Target, a DUF504 domain-containing protein from a Candidatus Woesearchaeota archaeon: METIVELMNKIKWKEEDKSKFKIAYLDRFKDELQEIKFLDIKEINKFSMIIAMDFGDVEIPLHRIRKVYRDNVCIWKRD
Starting binder, a nanobody: QVQLQESGGGLVQAGGSLRLSCAASGNTDSIDWMGWYRQAPGKEREFVAAISSSGSTIYADSVKGRFTISRDNAKNTVYLQMNSLKPEDTAVYYCASGFPNYWGQGTQVTVSS

The two are predicted to dock like this:
């Protein structure tokens, strides 16, 4: 299975229609998964991503990503 | 801000080779991935290749095995070695970085049959 870093950059650079992709990451405060659209991501850095939210930009470590979906089908996950 | 400057485009016969360069300047400390897109007349811009600061690479299927992307981190410069060129590789090639949200002005590559 490819790493989350490899997968995220493949989507970022290679996918023509990024609207098909959603990301689920662990919100440590709520201890639950939060789902975002790939298109809400403004930056992908080496270890983190910057997400546009209604209240402002948020930086989330890439290691918190638990699932990736393409057209609502889980294509990548970890525990 | 980041500025990208391409060079190395030109006219070449089918089967030939060209090497493109893209130098990044400005606030380059946060740059990780750099890459190339191309756009032929009347077509949408398409992905060609990208490389990370650690050397990981991504290629479009149409160029795999013919194009090689490489990087000199000390110079903040990315290279695209294009071999076995075909007329369908004719396009304006754009360097990109960020998400990508920084773009060069483009360099023309024309492959004659």

Binder residues are numbered straight along the chain shown, not by an antibody scheme. The site on the target combines a helical face (Val5 to Lys14, plus Phe38) with a strand and its flanking loops (Ile41 to Lys46). It offers one large aromatic, Trp13, several lysines, a lone acid at Glu43, and greasy patches at Phe38, Ile41 and Ile44. In the starting model, binder Trp33, Tyr37, Phe47, Ala50 and Ala96 gather around target Trp13, while Phe99, in the third binding loop (CDR3), lies against the strand. Structures and outcomes alike are computed: a structure prediction model scores each interface, and no experiment has tested any of them.

Round one makes the mutation P100I in CDR3. The modelled interface stays about level, so the template is unchanged. Pro100 touches target Trp13; Ile100 instead reaches Lys12, Phe38, Ile41, Lys42 and Ile44, and its backbone pairs with Lys42. Elsewhere, Trp33 loses its hydrogen bond to Asn9 and Asp61 its salt bridge with Lys14. Perhaps these losses offset the new greasy contacts.

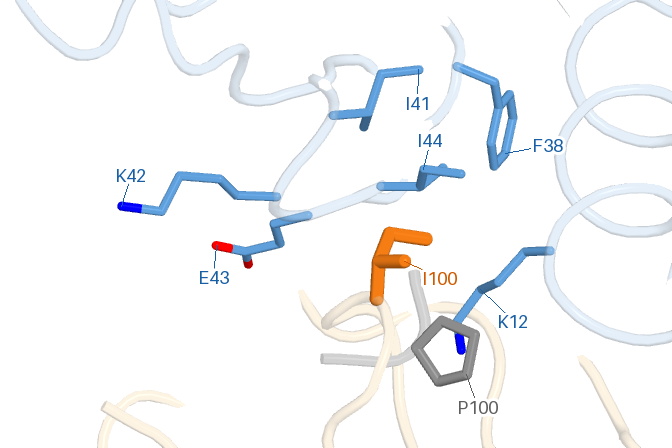
P100I, with the old side chain in gray, the new one in orange and target residues Lys12, Phe38, Ile41, Lys42, Glu43 and Ile44 in blue. Each close-up shows one of several predicted models, with close polar atoms joined by dashes; a bond that most other predictions lack is treated as absent in the text.

Round two combines D32Y + I58L + G98E. The modelled interface deteriorates severely, and the template stays. Before the change, Asp32 (CDR1) sits at the fringe near target Lys46, Ile58 (CDR2) rests on Asn9 and Lys10, and Gly98 (CDR3) gives a backbone hydrogen bond to Lys12. Afterwards the model finds no placement it trusts. Swapping an acid for a neutral ring near a lysine may contribute, but the three effects can't be separated.

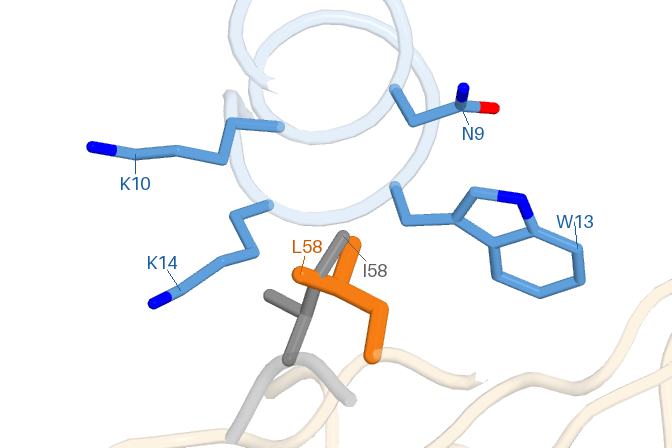
I58L in close-up, with target residues Asn9, Lys10, Trp13 and Lys14.

Round three makes W33Y in CDR1, alone. The modelled interface improves, and Tyr33 joins the template. It still lies on target Asn9 and Trp13, though without the hydrogen bond Trp33 made to Asn9. Nearby, Asp32 now contacts Lys46 and Ser56 hydrogen-bonds to Glu6. A smaller aromatic may let these neighbors settle better, but the contacts don't settle the matter.

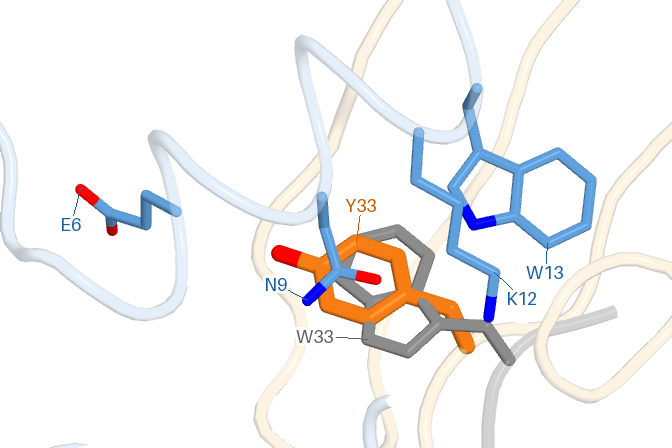
W33Y in close-up, with target residues Glu6, Asn9, Lys12 and Trp13.

Round four tries S30N + G35Q + A96V. This is expected to hurt binding badly, and the template stays. Ser30 has no lasting contact with the target, Gly35 lies at the edge of Trp13, and Ala96 sits directly against that ring. The variant gives no dependable pose. Both Gln35 and Val96 add bulk beside Trp13, so crowding is a plausible cause, though not an isolated one.

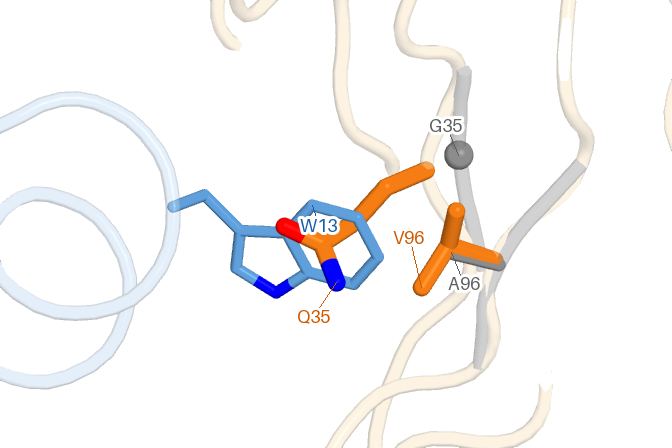
G35Q and A96V, with the variant laid onto the earlier design's pose beside target Trp13.

Round five pairs G98S + F99K in CDR3. The pair is expected to help, and both mutations enter the template. Ser98 keeps the backbone hydrogen bond to target Lys12. Phe99 had spread over Lys12, Phe38, Lys42, Glu43 and Ile44; Lys99 gives up that surface for a salt bridge with Glu43. Opposite charges offer a sensible reason for the gain, but the two mutations share the credit.

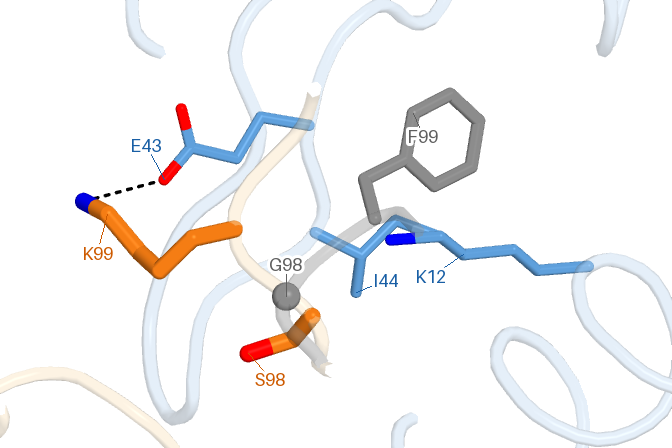
F99K and G98S, with the old binder laid onto the new pose and target residues Lys12, Glu43 and Ile44.

Round six brings S30I + Y59G + P100L. The modelled interface improves again, and all three are carried forward. Ile30 now touches target Asn45 and pairs its backbone with Lys46. Gly59 keeps the backbone hydrogen bond to Lys14 that Tyr59 made, so that contact never needed the ring. Leu100 covers Lys12, Phe38, Ile41, Lys42, Glu43 and Ile44, and its backbone pairs with Lys42. Ser98 gains a backbone pairing with Ile44, while Lys99 loses its salt bridge. Added greasy contact probably helps, yet Ile100 gained much the same patch in round one without benefit, so Leu100 can't be given sole credit.

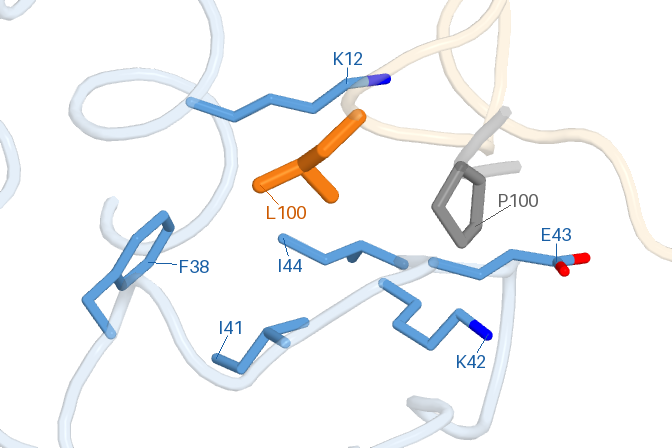
P100L, with the old binder laid onto the new pose and target residues Lys12, Phe38, Ile41, Lys42, Glu43 and Ile44.

Round seven tests I58D + S98T. The predicted interface collapses, and the template stays. Ile58 covers target Asn9, Lys10, Trp13 and Lys14. Ser98 is busier still: its backbone bonds to Lys12 and Ile44, and its side chain to Asn45 and the backbone of Ile44. No credible pose survives. Asp58 might have been hoped to suit the lysines, but it likely pays for putting a charge where a greasy side chain lay; Thr98 may add crowding.

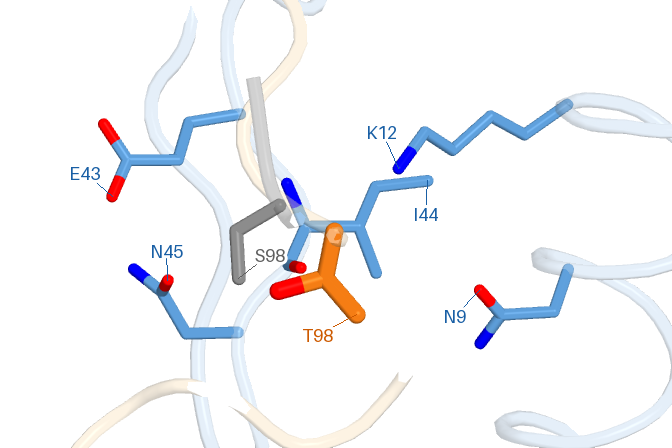
S98T, with the variant laid onto the earlier design's pose and target residues Asn9, Lys12, Glu43, Ile44 and Asn45.

Round eight makes a single mutation, D32I. It is expected to hurt binding greatly, and Asp32 remains. Here the effect is isolated. Asp32 sits against target Lys46, and Ile32 removes a negative charge beside a positive one, the likeliest reason the model loses its pose.

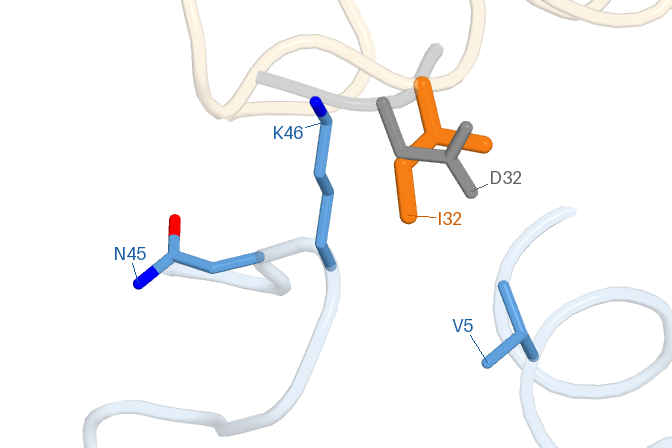
D32I in close-up, with target residues Val5, Asn45 and Lys46.

Round nine tries Y33W + L100P, returning both positions to their starting residues. The modelled interface deteriorates sharply, and the template holds. Trp33 still touches target Asn9 and Trp13, but Pro100 makes no lasting contact, and the touches of Ile30 on Asn45 and Lys46 vanish too. Losing Leu100's broad greasy surface is the more visible damage, though Trp33 may contribute.

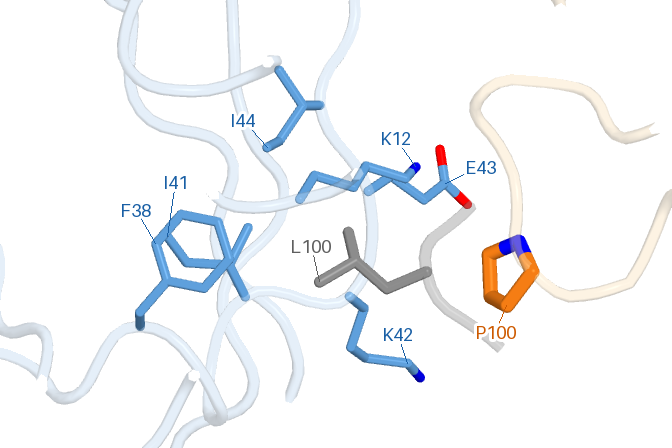
L100P in close-up, with target residues Lys12, Phe38, Ile41, Lys42, Glu43 and Ile44.

Round ten combines Y33K + S53H. Predicted binding suffers heavily, and the template stays. The binder moves to a different pose, where Lys33 meets target Phe55 rather than Asn9 and Trp13, and His53 has no stable partner. Lysine cannot replace tyrosine's aromatic surface, and its charge is poorly matched to a site already rich in lysine.

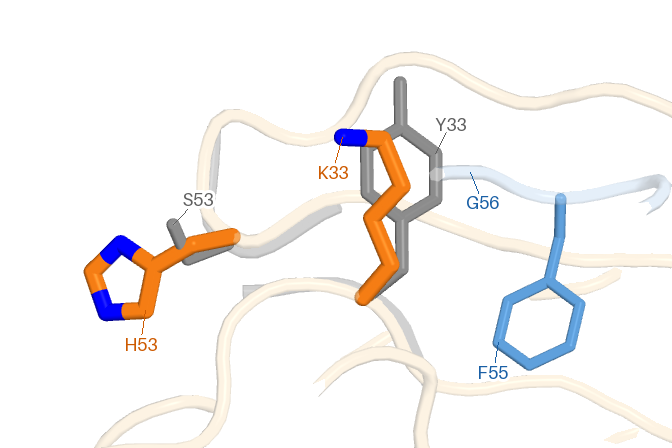
Y33K and S53H, with the old binder laid onto the new pose and target residues Phe55 and Gly56.

Round eleven pairs G35W + L100E. The modelled interface fails badly, and neither mutation is kept. Gly35 borders target Trp13, where Trp35 brings much more bulk. Leu100 lies over Phe38, Ile41 and Ile44, where Glu100 would set a charge among greasy side chains and near Glu43. Either could explain the lost pose.

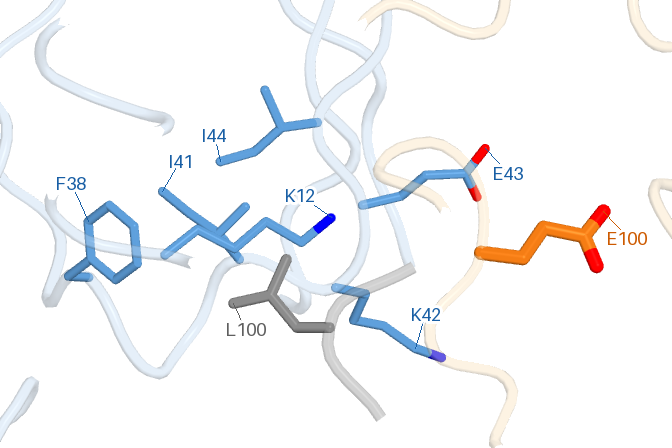
L100E, with the variant laid onto the earlier design's pose and target residues Lys12, Phe38, Ile41, Lys42, Glu43 and Ile44.

Round twelve tries Y33R + I58T. Again the interface is predicted to be far weaker, and the template is untouched. Arg33 replaces an aromatic on target Asn9 and Trp13 with a positive charge, near Lys10. Thr58 is smaller and more polar than the Ile58 that covers Asn9, Lys10, Trp13 and Lys14. Both changes plausibly cost contact, and no reliable pose remains to tell them apart.

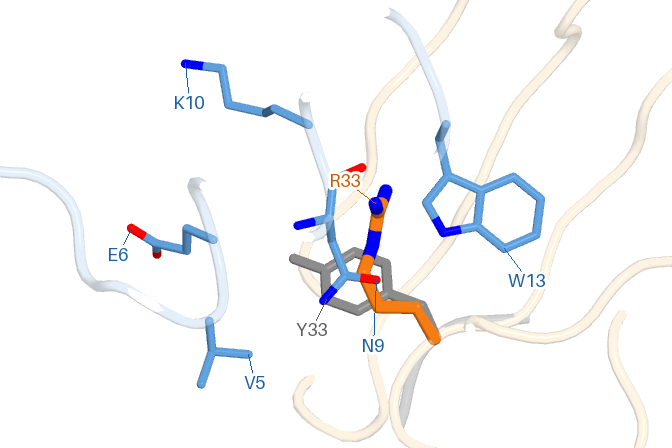
Y33R, with the variant laid onto the earlier design's pose and target residues Val5, Glu6, Asn9, Lys10 and Trp13.

Round thirteen makes A50E + S98A. The modelled interface deteriorates steeply, and the template stays. Ala50 (CDR2) nestles against target Trp13, where Glu50 is larger and charged. Ala98 lacks the hydroxyl that lets Ser98 bond to Asn45 and the backbone of Ile44. Both losses are reasonable suspects.

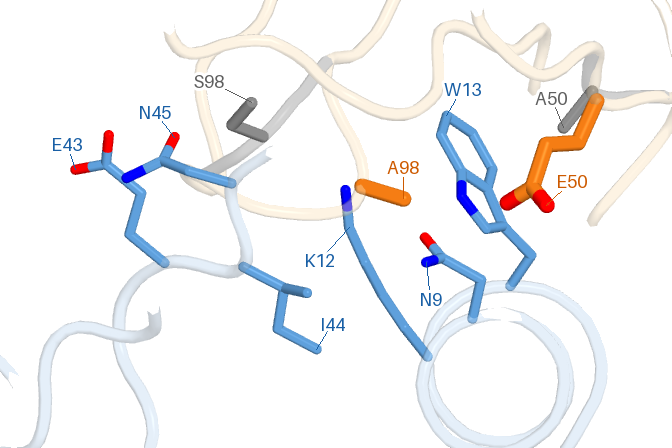
S98A and A50E, with the variant laid onto the earlier design's pose and target residues Asn9, Lys12, Trp13, Glu43, Ile44 and Asn45.

Round fourteen combines A50W + G59R + S98R. A large loss is predicted, and all three are dropped. Trp50 adds bulk against target Trp13, Arg59 brings positive charge to Lys14, and Arg98 does the same near Lys12. Size and like charge both argue against the set, but the model gives no usable pose to weigh them.

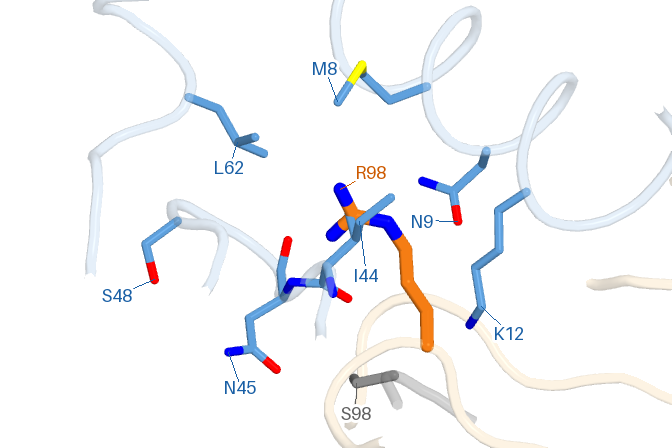
S98R, with the variant laid onto the earlier design's pose and target residues Met8, Asn9, Lys12, Ile44, Asn45, Ser48 and Leu62.

Round fifteen makes N101G alone. The modelled interface barely shifts, and Asn101 stays. Neither residue has a steady contact with the target; the one recorded change is that Leu100 no longer touches Ile41. A position that faces no partner has little to lose.

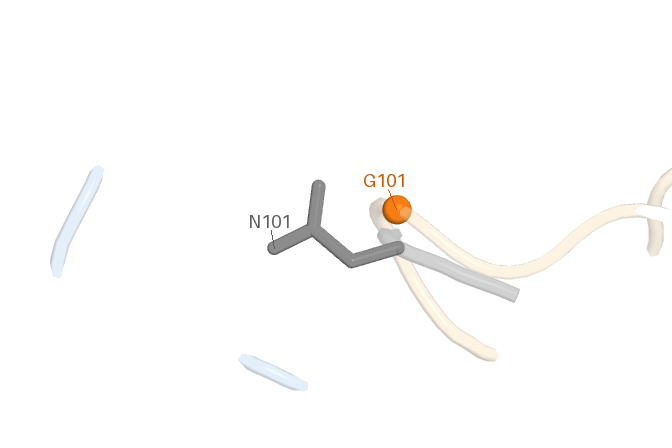
N101G in close-up, where no target residue is close enough to be drawn.

Round sixteen pairs I30H + L100Y. Binding is expected to drop severely, and the template stays. His30 only grazes target Asn45 and Lys46, losing the backbone pairing. Tyr100 keeps Glu43 alone of Leu100's six partners. Being aromatic does not make up for that lost coverage.

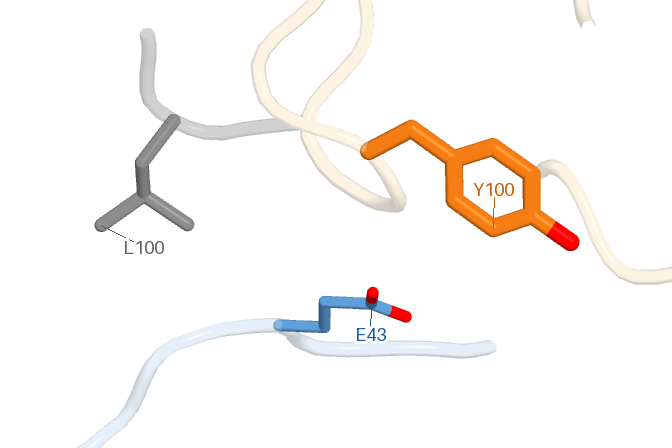
L100Y, with the old binder laid onto the new pose and target residue Glu43.

Round seventeen tries Y33V + A96L + S98A. The modelled interface deteriorates drastically, and the template is kept. Val33 lacks the ring that meets target Asn9 and Trp13, Leu96 adds bulk against Trp13, and Ala98 again drops the hydroxyl. No convincing pose is left, and the blame can't be divided.

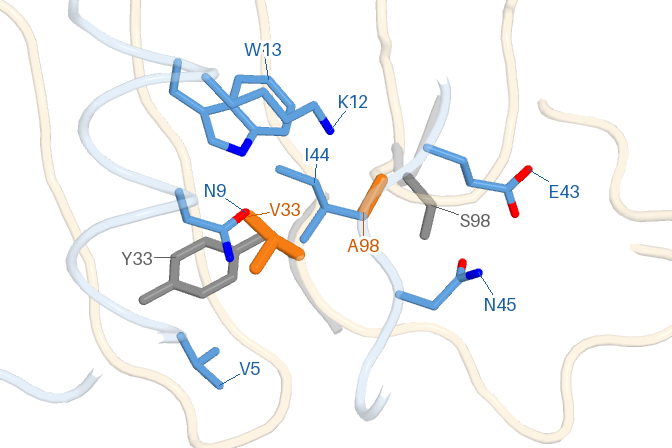
S98A and Y33V, with the variant laid onto the earlier design's pose and target residues Val5, Asn9, Lys12, Trp13, Glu43, Ile44 and Asn45.

The best design is therefore the template from round six, carrying S30I + W33Y + Y59G + G98S + F99K + P100L. Its interface is predicted to be far better than the starting one, and the model is confident in its pose.

Final design: QVQLQESGGGLVQAGGSLRLSCAASGNTDIIDYMGWYRQAPGKEREFVAAISSSGSTIGADSVKGRFTISRDNAKNTVYLQMNSLKPEDTAVYYCASSKLNYWGQGTQVTVSS

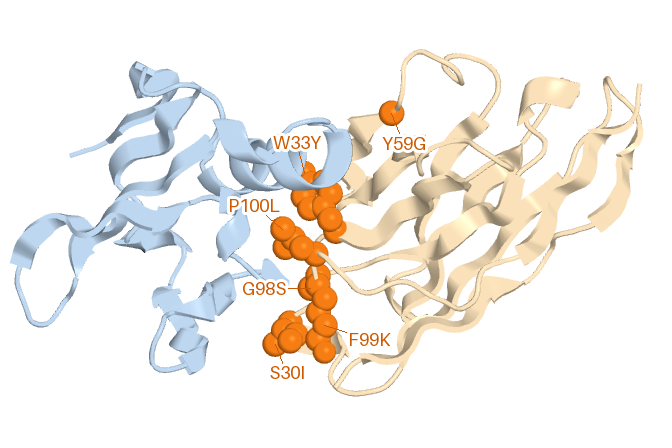
The whole final complex, with the target pale blue, the binder pale orange and the side chains that differ from the start as orange spheres.

What does this target want from a binder? Around target Trp13, the predictions favor a tyrosine at 33, the one gain here that a single mutation isolates. Valine, lysine, arginine and a return to tryptophan all accompany large losses, though always with partners. Small residues at 35, 50 and 96 appear to suit the same ring, since every larger replacement falls in a failed combination. Ile58 seems best left greasy and unchanged.

Near target Lys46, keep the acid at 32; its loss is costly even alone. At 30, isoleucine belongs to a winning set, while asparagine and histidine appear only in losing ones.

Along the strand, the predictions favor leucine at 100, over Phe38, Ile41 and Ile44, and serine at 98, whose small hydroxyl side chain and backbone both bond to the target. Lysine at 99 suits Glu43. These three arrived in combinations, so their separate shares remain uncertain. Position 59 works through its backbone and tolerates glycine, and 101 matters little.

Above all, avoid extra bulk against Trp13, added positive charge among the target's lysines, and charge where Ile58 and Leu100 make greasy contact.